# A helical minibinder against a Pseudomonas DUF1654 protein

## The target surface

The binder covers a surface of the Pseudomonas DUF1654 domain-containing protein where helices meet strands. Aliphatic side chains and a tryptophan form a hydrophobic patch there, bordered by polar residues and loops.

Target sequence: MASVAHKLVATMSPVQTLAARLQTIIRSQSAQGDRYAVIYKKPDEDQHHWDQIIAAIDDTEGVHVSIQSDGAARISWYLPETLRRPECARHSSKTDH

Starting binder, 82 residues: SRERVKRSLKERLEKAMERLIRRASRMSKEAGHRALDEFTAILKEEIIRAGGSEKLLEDLIKISMSTSLQFIRYYQAVKEAQ

Computed backbone of the complex, before any changes:
């Protein structure tokens, strides 16, 4: 049983596993109600993957990450000001030379 | 072609987001299911497009995380406006 579980884990990349864990927490009813989540990196998670994903989250418009004194990442977000300004108006992909 | 894969993923996620915004005031349980299915399908394609490339997979996961948060922000904004 343990070897089968280990084999299944070995087929997922570590970065996929970390991303899935963060998505689960961020999508939780608690996090959505609060509009923030406080997440600790696990000892068995790669620091490089963590830093990359946290940086991507912090680079997201309307999202902020604050590193707490105990090392936790506090991820918070605020709602967009208006729904009538979709980014699709900036789809001038034909002119993104 | 790594940049082409990243750009294609961004465009597909953005189109999914635009559809959600346009329909958000009338969003049903079925629309929510379909939005979830769209993001799930895109993630599955990330694995295929990575083709075993760790670096490409990392890039696609970062894009997916960022878009998931944007989805949450806009969905909550639509529901609060109701």

All structures and effects on binding described here are computed rather than measured.

Helix 3 of the starting binder lies along this surface. Its L57 and I61 meet target V15 and Q16, its M65 and L69 cover the hydrophobic patch, and its far end reaches target W77 and the following loop. Each design adds a pair of swaps to the incumbent, the best binder so far. Target residues are labelled as such, and all others belong to the binder.

## The start of helix 3 and neighbouring helix 2

In the E54I+E58L design, the predicted bond with the target is weaker than in the starting binder, which remains the incumbent. E54 only grazes target H49, and I54 is similarly peripheral, near target V15 and Q52. L58 trades the glutamate's hydrogen bond to target Q52 for packing against target Q52, I53 and A56. The binder also adopts a different pose, so the loss is hard to assign to any one contact.

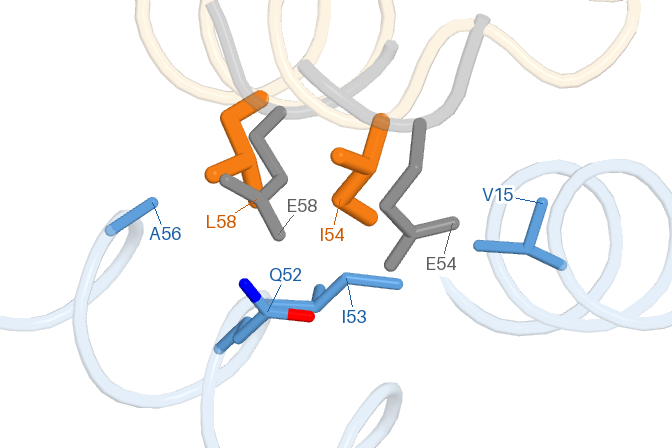
E54I+E58L near target V15, Q52, I53 and A56, with the old binder laid onto the new pose, old side chains in gray, new ones in orange and target residues in blue. Only one of the repeated predictions is pictured each time, with dashes for its possible hydrogen bonds; a bond that most other predictions lack is treated as absent in the text.

Introducing A41E+L57E greatly increases predicted affinity, and this design becomes the incumbent. E57 keeps the leucine's contact with target V15 and Q16 and adds hydrogen bonds to target S13 and Q16, although E58 loses its bond to target Q52. Glutamate plausibly suits this mixed surface by pairing a nonpolar stem with a polar tip. Position 41, on helix 2, has no stable target contact in either form, but a contribution from it cannot be excluded.

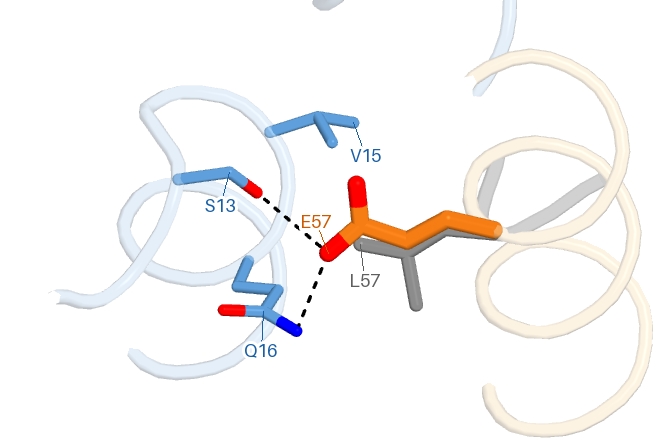
L57E beside target S13, V15 and Q16.

The D37Y+K62I design is predicted to bind far less strongly than the incumbent. On helix 2, D37 forms a salt bridge with target R27, whereas tyrosine only rests against that arginine. On helix 3, I62 retains the lysine's contact with target Q52 but no longer reaches target A56. Losing the charge pair is a likely cost, possibly compounded by the reduced packing.

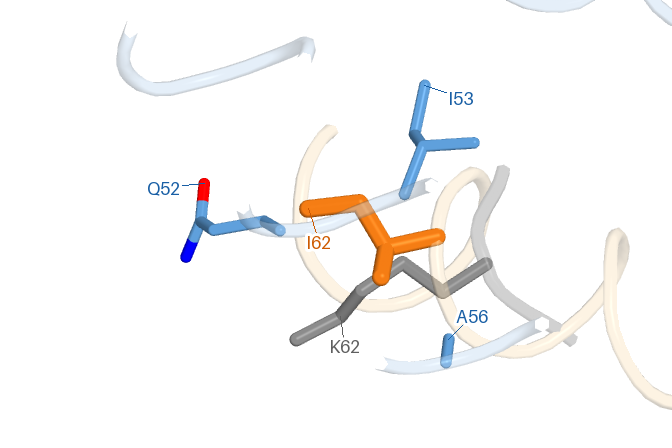
K62I beside target Q52, I53 and A56.

## Polar contacts along helix 3

E38K+R73H is strongly unfavorable for predicted binding. Position 38, on helix 2, does not engage the target consistently before or after the swap. R73, however, hydrogen-bonds to the backbone of target E61 and Y78 while lying against target G62, W77 and P80. The shorter histidine keeps only the proline contact. Nearby, Y74 leaves target P80, and Q76 and E80 leave target L79, suggesting that this whole end of the helix loosens.

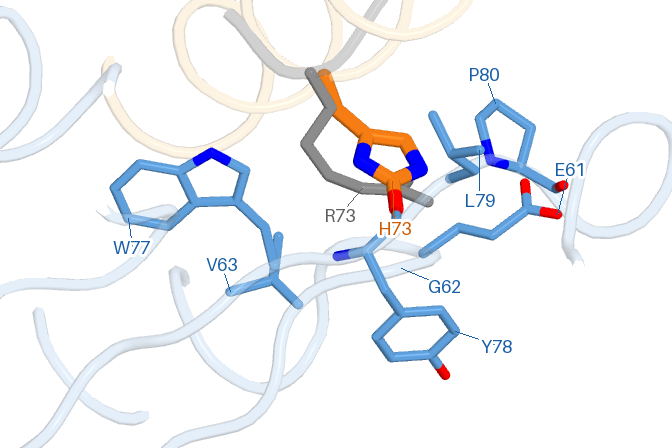
R73H among target E61, G62, V63 and W77 to P80.

In the S66T+Q76L design, the modelled association is much weaker than in the incumbent. T66 still touches target T60 but lacks the serine's hydrogen bond to it. Q76 hydrogen-bonds to target W77 and the backbone of target Q32 and contacts target L79, whereas leucine merely leans on target Q32. A new contact between I72 and target R27 apparently cannot compensate for the missing polar interactions.

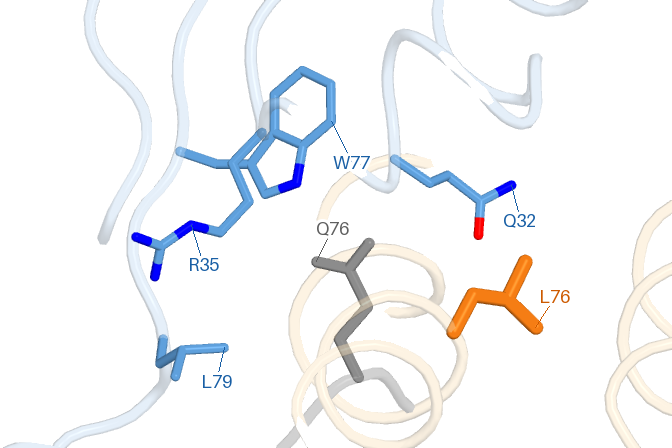
Q76L with target Q32, R35, W77 and L79.

Introducing S68H+R73Y sharply decreases computed affinity. H68 exchanges the serine's hydrogen bond to target R27 for bonding and packing with target Q23. Y73 lies broadly against target G62 and W77 to P80 but makes none of the arginine's backbone hydrogen bonds. Elsewhere, M65, S66 and E80 gain contacts while Y74 and Q76 lose some. Extensive aromatic packing seems a poor substitute for the arginine's bonds, though H68 may share responsibility.

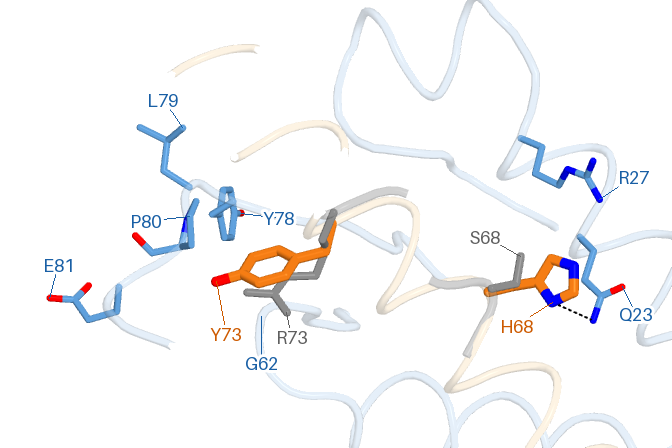
S68H+R73Y with target Q23, R27, G62 and Y78 to E81.

The D37E+Q76R design is expected to bind much less strongly than the incumbent. E37 preserves the negative charge, yet the longer side chain only skims target R27 and the salt bridge disappears. R76 keeps the bond to the backbone of target Q32 and the contact with target L79, but it loses the bond to target W77 and brings positive charge close to target R35. Poorer geometry at one site and repulsion at the other could both contribute.

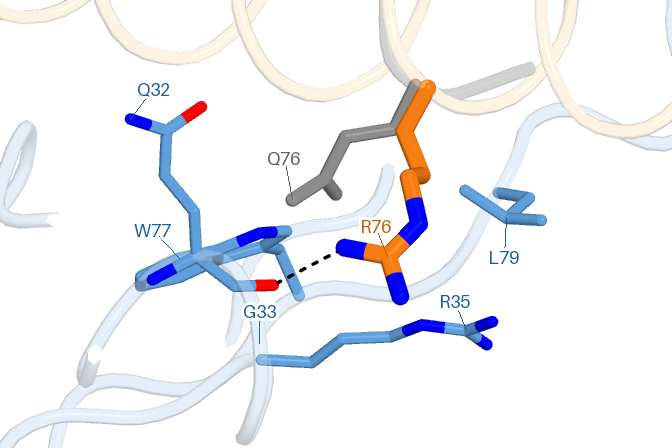
Q76R near target Q32, G33, R35, W77 and L79.

H33N+E57L is unfavorable for predicted binding. Restoring leucine at position 57 preserves packing with target V15 and Q16 but removes the hydrogen bonds to target S13 and Q16. On helix 2, N33 replaces the histidine's packing against target R27 with a backbone hydrogen bond, and I61, S64 and Y74 also gain contacts. Because E41 is still present, the decline supports a role for E57 in the earlier gain, although H33N prevents a clean test.

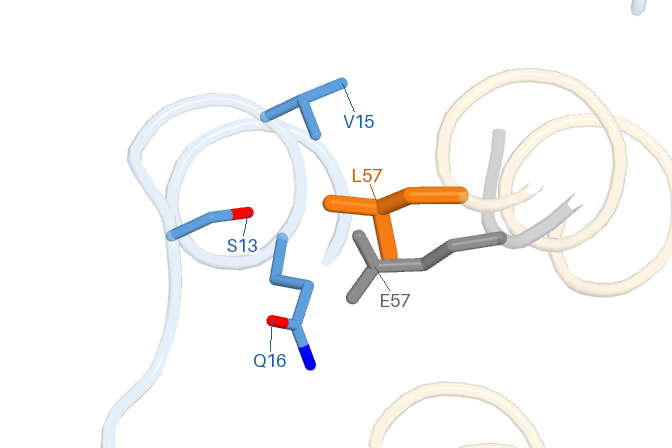
E57L beside target S13, V15 and Q16.

In the E41W+R73F design, the computed bond with the target is far weaker than in the incumbent. W41 reaches target V9 from a previously unengaged position, and H33 gains a hydrogen bond to target R27. F73 sits against target V63, W77 and P80, but its ring cannot donate hydrogen bonds to the backbone of target E61 and Y78. As with tyrosine, hydrophobic contact appears insufficient here.

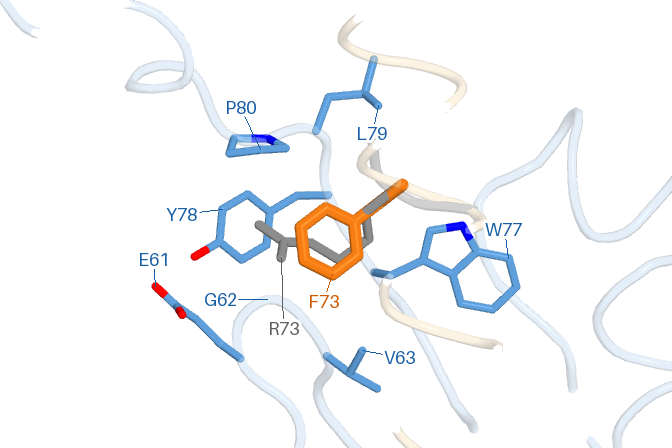
R73F among target E61, G62, V63 and W77 to P80.

## The hydrophobic centre and its flanks

Introducing L36F+L69Q greatly decreases predicted affinity. In the incumbent, L36 on helix 2 only brushes target R27, while L69 nestles among target I26, I57 and V63. The variant cannot be placed reliably on the target, so its contacts are unknown. Putting a polar amide into that nonpolar patch is a plausible penalty, although the bulkier F36 could also interfere.

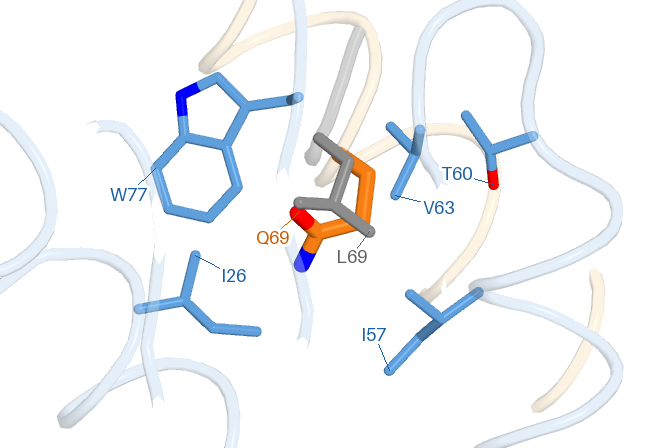
L69Q with target I26, I57, T60, V63 and W77.

The I72L+R73H design is modelled as binding far less strongly than the incumbent, and its position on the target is also uncertain. The swaps alter I72, which contacts target W77, and remove the arginine that bridges the backbone of target E61 and Y78. The result agrees with the earlier design carrying H73 and leaves open whether L72 alone is tolerated.

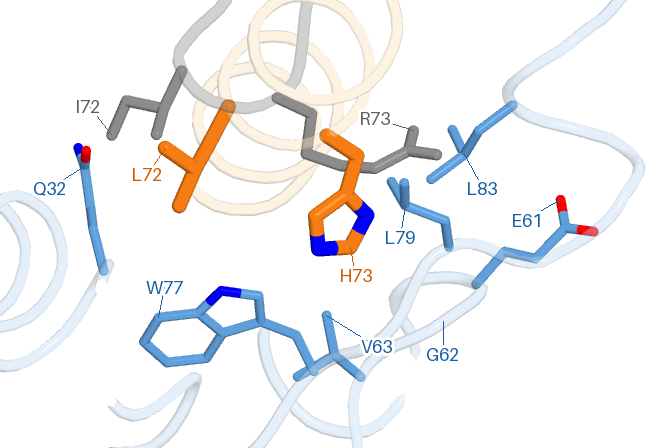
I72L+R73H with target Q32, E61, G62, V63, W77, L79 and L83.

R34L+E58S is unfavorable for computed binding. Position 34, on helix 2, makes no lasting target contact in either form. E58 lies at the fringe of target V15, H49 and Q52, and serine there gains a hydrogen bond to target Q52. T40 and I72 also gain contacts with target R27, as does Q76 with target Q32. These added contacts do not explain the decline.

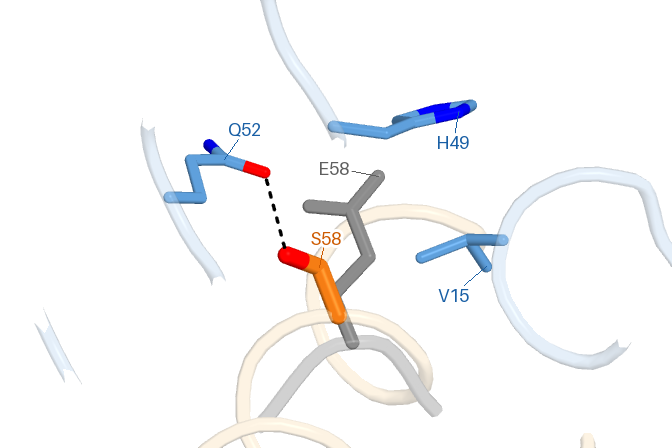
E58S near target V15, H49 and Q52.

In the M65I+A77I design, predicted binding is much weaker than in the incumbent, and no trustworthy arrangement of the complex emerges. In the incumbent, M65 extends among target A19, Q23, I53 and I57, and A77 sits against target P80. Isoleucine branches close to the backbone, so it may lack methionine's reach at one site or crowd the other.

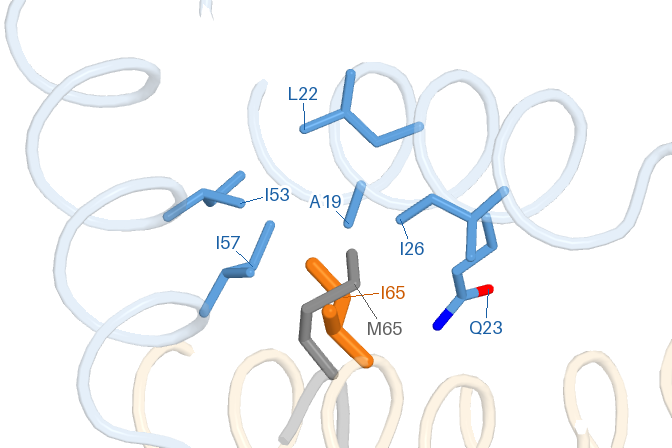
M65I among target A19, L22, Q23, I26, I53 and I57.

## Helix 2 and the adjoining face of helix 3

Introducing H33R+T40A increases predicted affinity, and both swaps join A41E+L57E in the new incumbent. H33 lies against target R27, whereas R33 makes only glancing contact with target Q29. A40 now meets target R27, where the threonine had no persistent contact. In addition, L36 reaches target Q32, I61 reaches target A19 and L69 reaches target W77. The small alanine may let the helices settle more closely, but the effects of the two swaps cannot be separated.

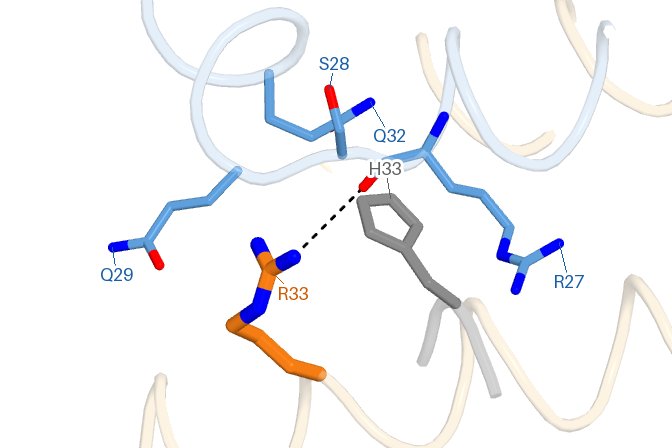
H33R near target R27, S28, Q29 and Q32, with the old binder laid onto the new pose.

The L13W+D37W design is predicted to bind far less strongly than this new incumbent. Position 13, on helix 1, forms no stable target contact with either side chain. W37 lies against target R27 in place of the salt bridge. The recently gained L36 and I61 contacts disappear, as does the incumbent's hydrogen bond from E58 to target H48. Together with the Y37 and E37 designs, this suggests that both the charge and the short reach of aspartate matter.

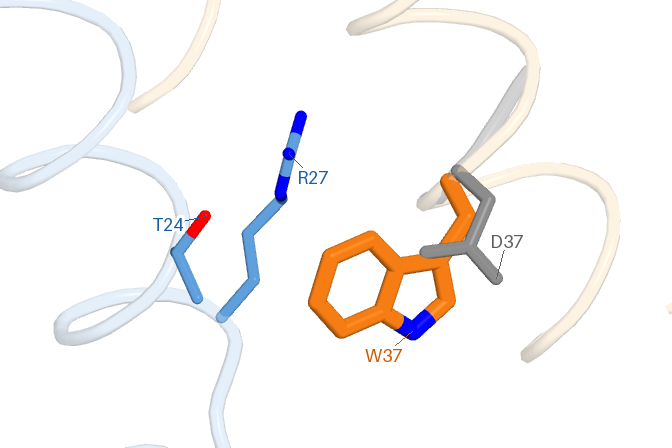
D37W beside target T24 and R27.

E57W+R73E is strongly unfavorable for modelled binding, and the variant has no dependable placement. Tryptophan removes the carboxylate that bonds to target S13 and Q16. Glutamate at position 73 cannot donate hydrogen bonds to the target backbone as arginine does. The design thus probably sacrifices polar anchors at both ends of helix 3.

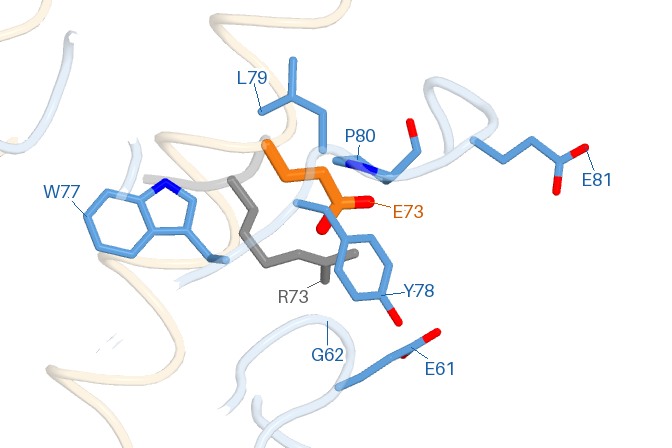
R73E with target E61, G62 and W77 to E81, the variant laid onto the earlier design's pose.

In the R33H+L69W design, the expected bond with the target is weaker than in the incumbent. The restored H33 has no consistent partner, losing even the arginine's slight contact with target Q29. W69 keeps the leucine's contacts with target I26, I57, V63 and W77 and adds target I75. I72 and A77 gain contacts, but L36 parts from target Q32 and Q76 from target L79. The large ring may disturb its surroundings, or the reversal at position 33 may carry the cost.

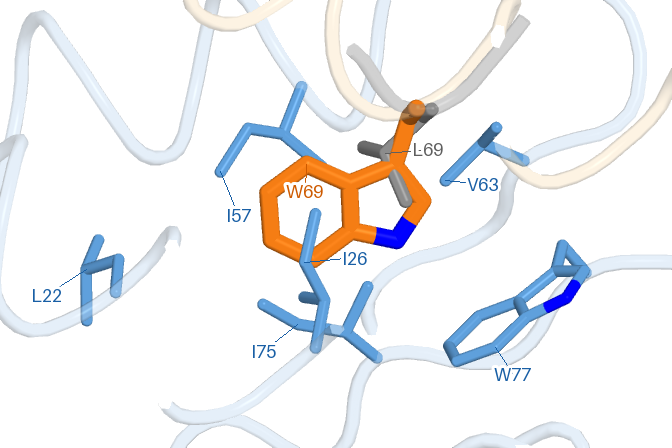
L69W among target L22, I26, I57, V63, I75 and W77.

## The margins of the interface

Introducing S64H+S66T decreases predicted affinity. Position 64 is only marginally in contact with target Q23 as either residue, while T66 again turns a hydrogen bond to target T60 into simple packing. L69 gains contact with target T60 and Q70 bonds to the backbone of target E61, but L36 and A40 lose contacts and E57 loses its bond to target Q16. Threonine's extra methyl group may shift how the helix sits, although neither design containing it isolates its effect.

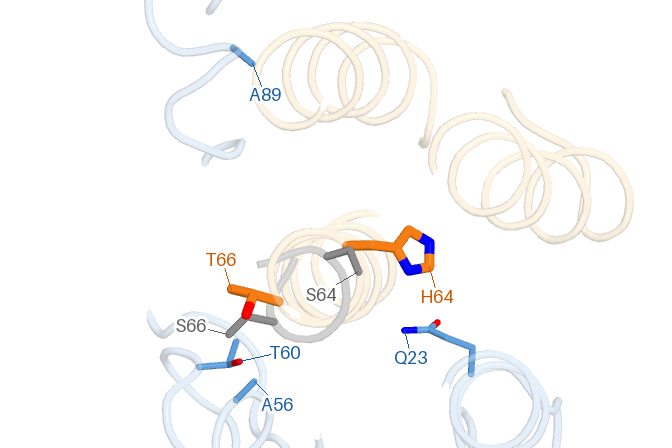
S64H+S66T with target Q23, A56, T60 and A89.

The E14N+A77M design is computed to bind about as strongly as the incumbent, which is retained. On helix 1, E14 touches target C88, while N14 bonds to that residue's backbone and contacts target E87. M77 keeps the alanine's contact with target P80 and extends to target T82 and L83. These extra loop contacts appear to add little, unless the two swaps offset each other.

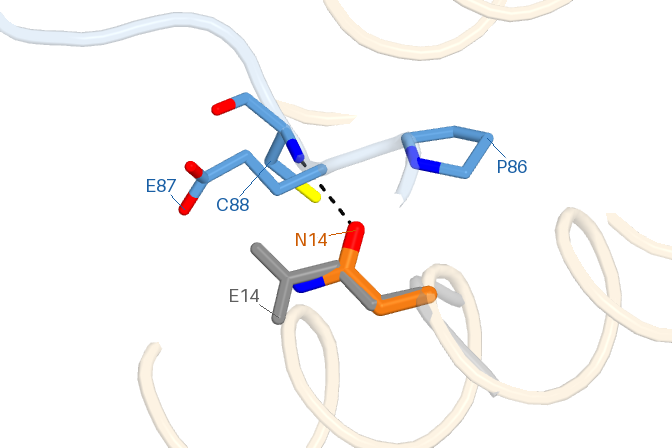
E14N beside target P86, E87 and C88.

## The assembled interface

The best design overall carries H33R+T40A+A41E+L57E. Its predicted binding is far stronger than that of the starting binder, and its interface is modelled with confidence.

Final binder: SRERVKRSLKERLEKAMERLIRRASRMSKEAGRRALDEFAEILKEEIIRAGGSEKLEEDLIKISMSTSLQFIRYYQAVKEAQ

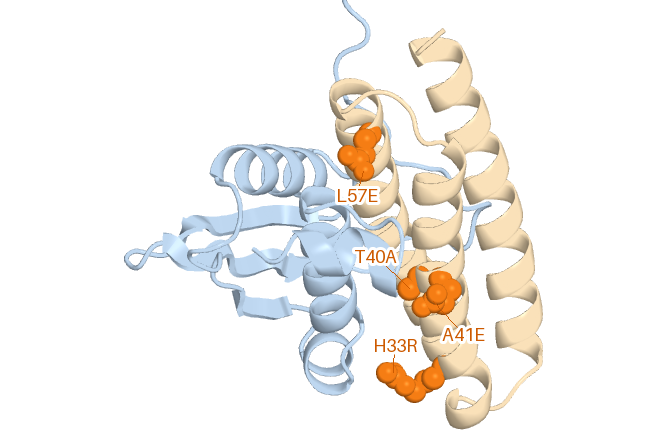
The final complex, with the target in pale blue, the binder in pale orange and side chains that differ from the start as orange spheres.

The predictions favor a binder whose helix 3 presents a hydrophobic centre between polar anchors. I61, M65, L69 and I72 cover the patch running from target V15 through target I26 and I57 to target W77. Flexible methionine at 65 and medium-sized, nonpolar leucine at 69 appear preferable to the branched, polar or bulkier replacements tried.

At one end, the favored residue is a glutamate at 57 that bonds to target S13 and Q16. At the other, it is an arginine at 73 that bonds to the backbone of target E61 and Y78, supported by a neutral glutamine at 76 facing target Q32 and W77. Serine at 66 supplies a hydrogen bond to target T60. On helix 2, the predictions favor aspartate at 37 paired with target R27, together with the combination of R33 and a small A40.

Because the swaps come in pairs, these preferences are inferences, best supported at positions 73 and 37. The predictions argue against trading those hydrogen bonds and that salt bridge for aromatic bulk, placing positive charge beside target R35, or assuming that more contacts at the margins mean tighter binding.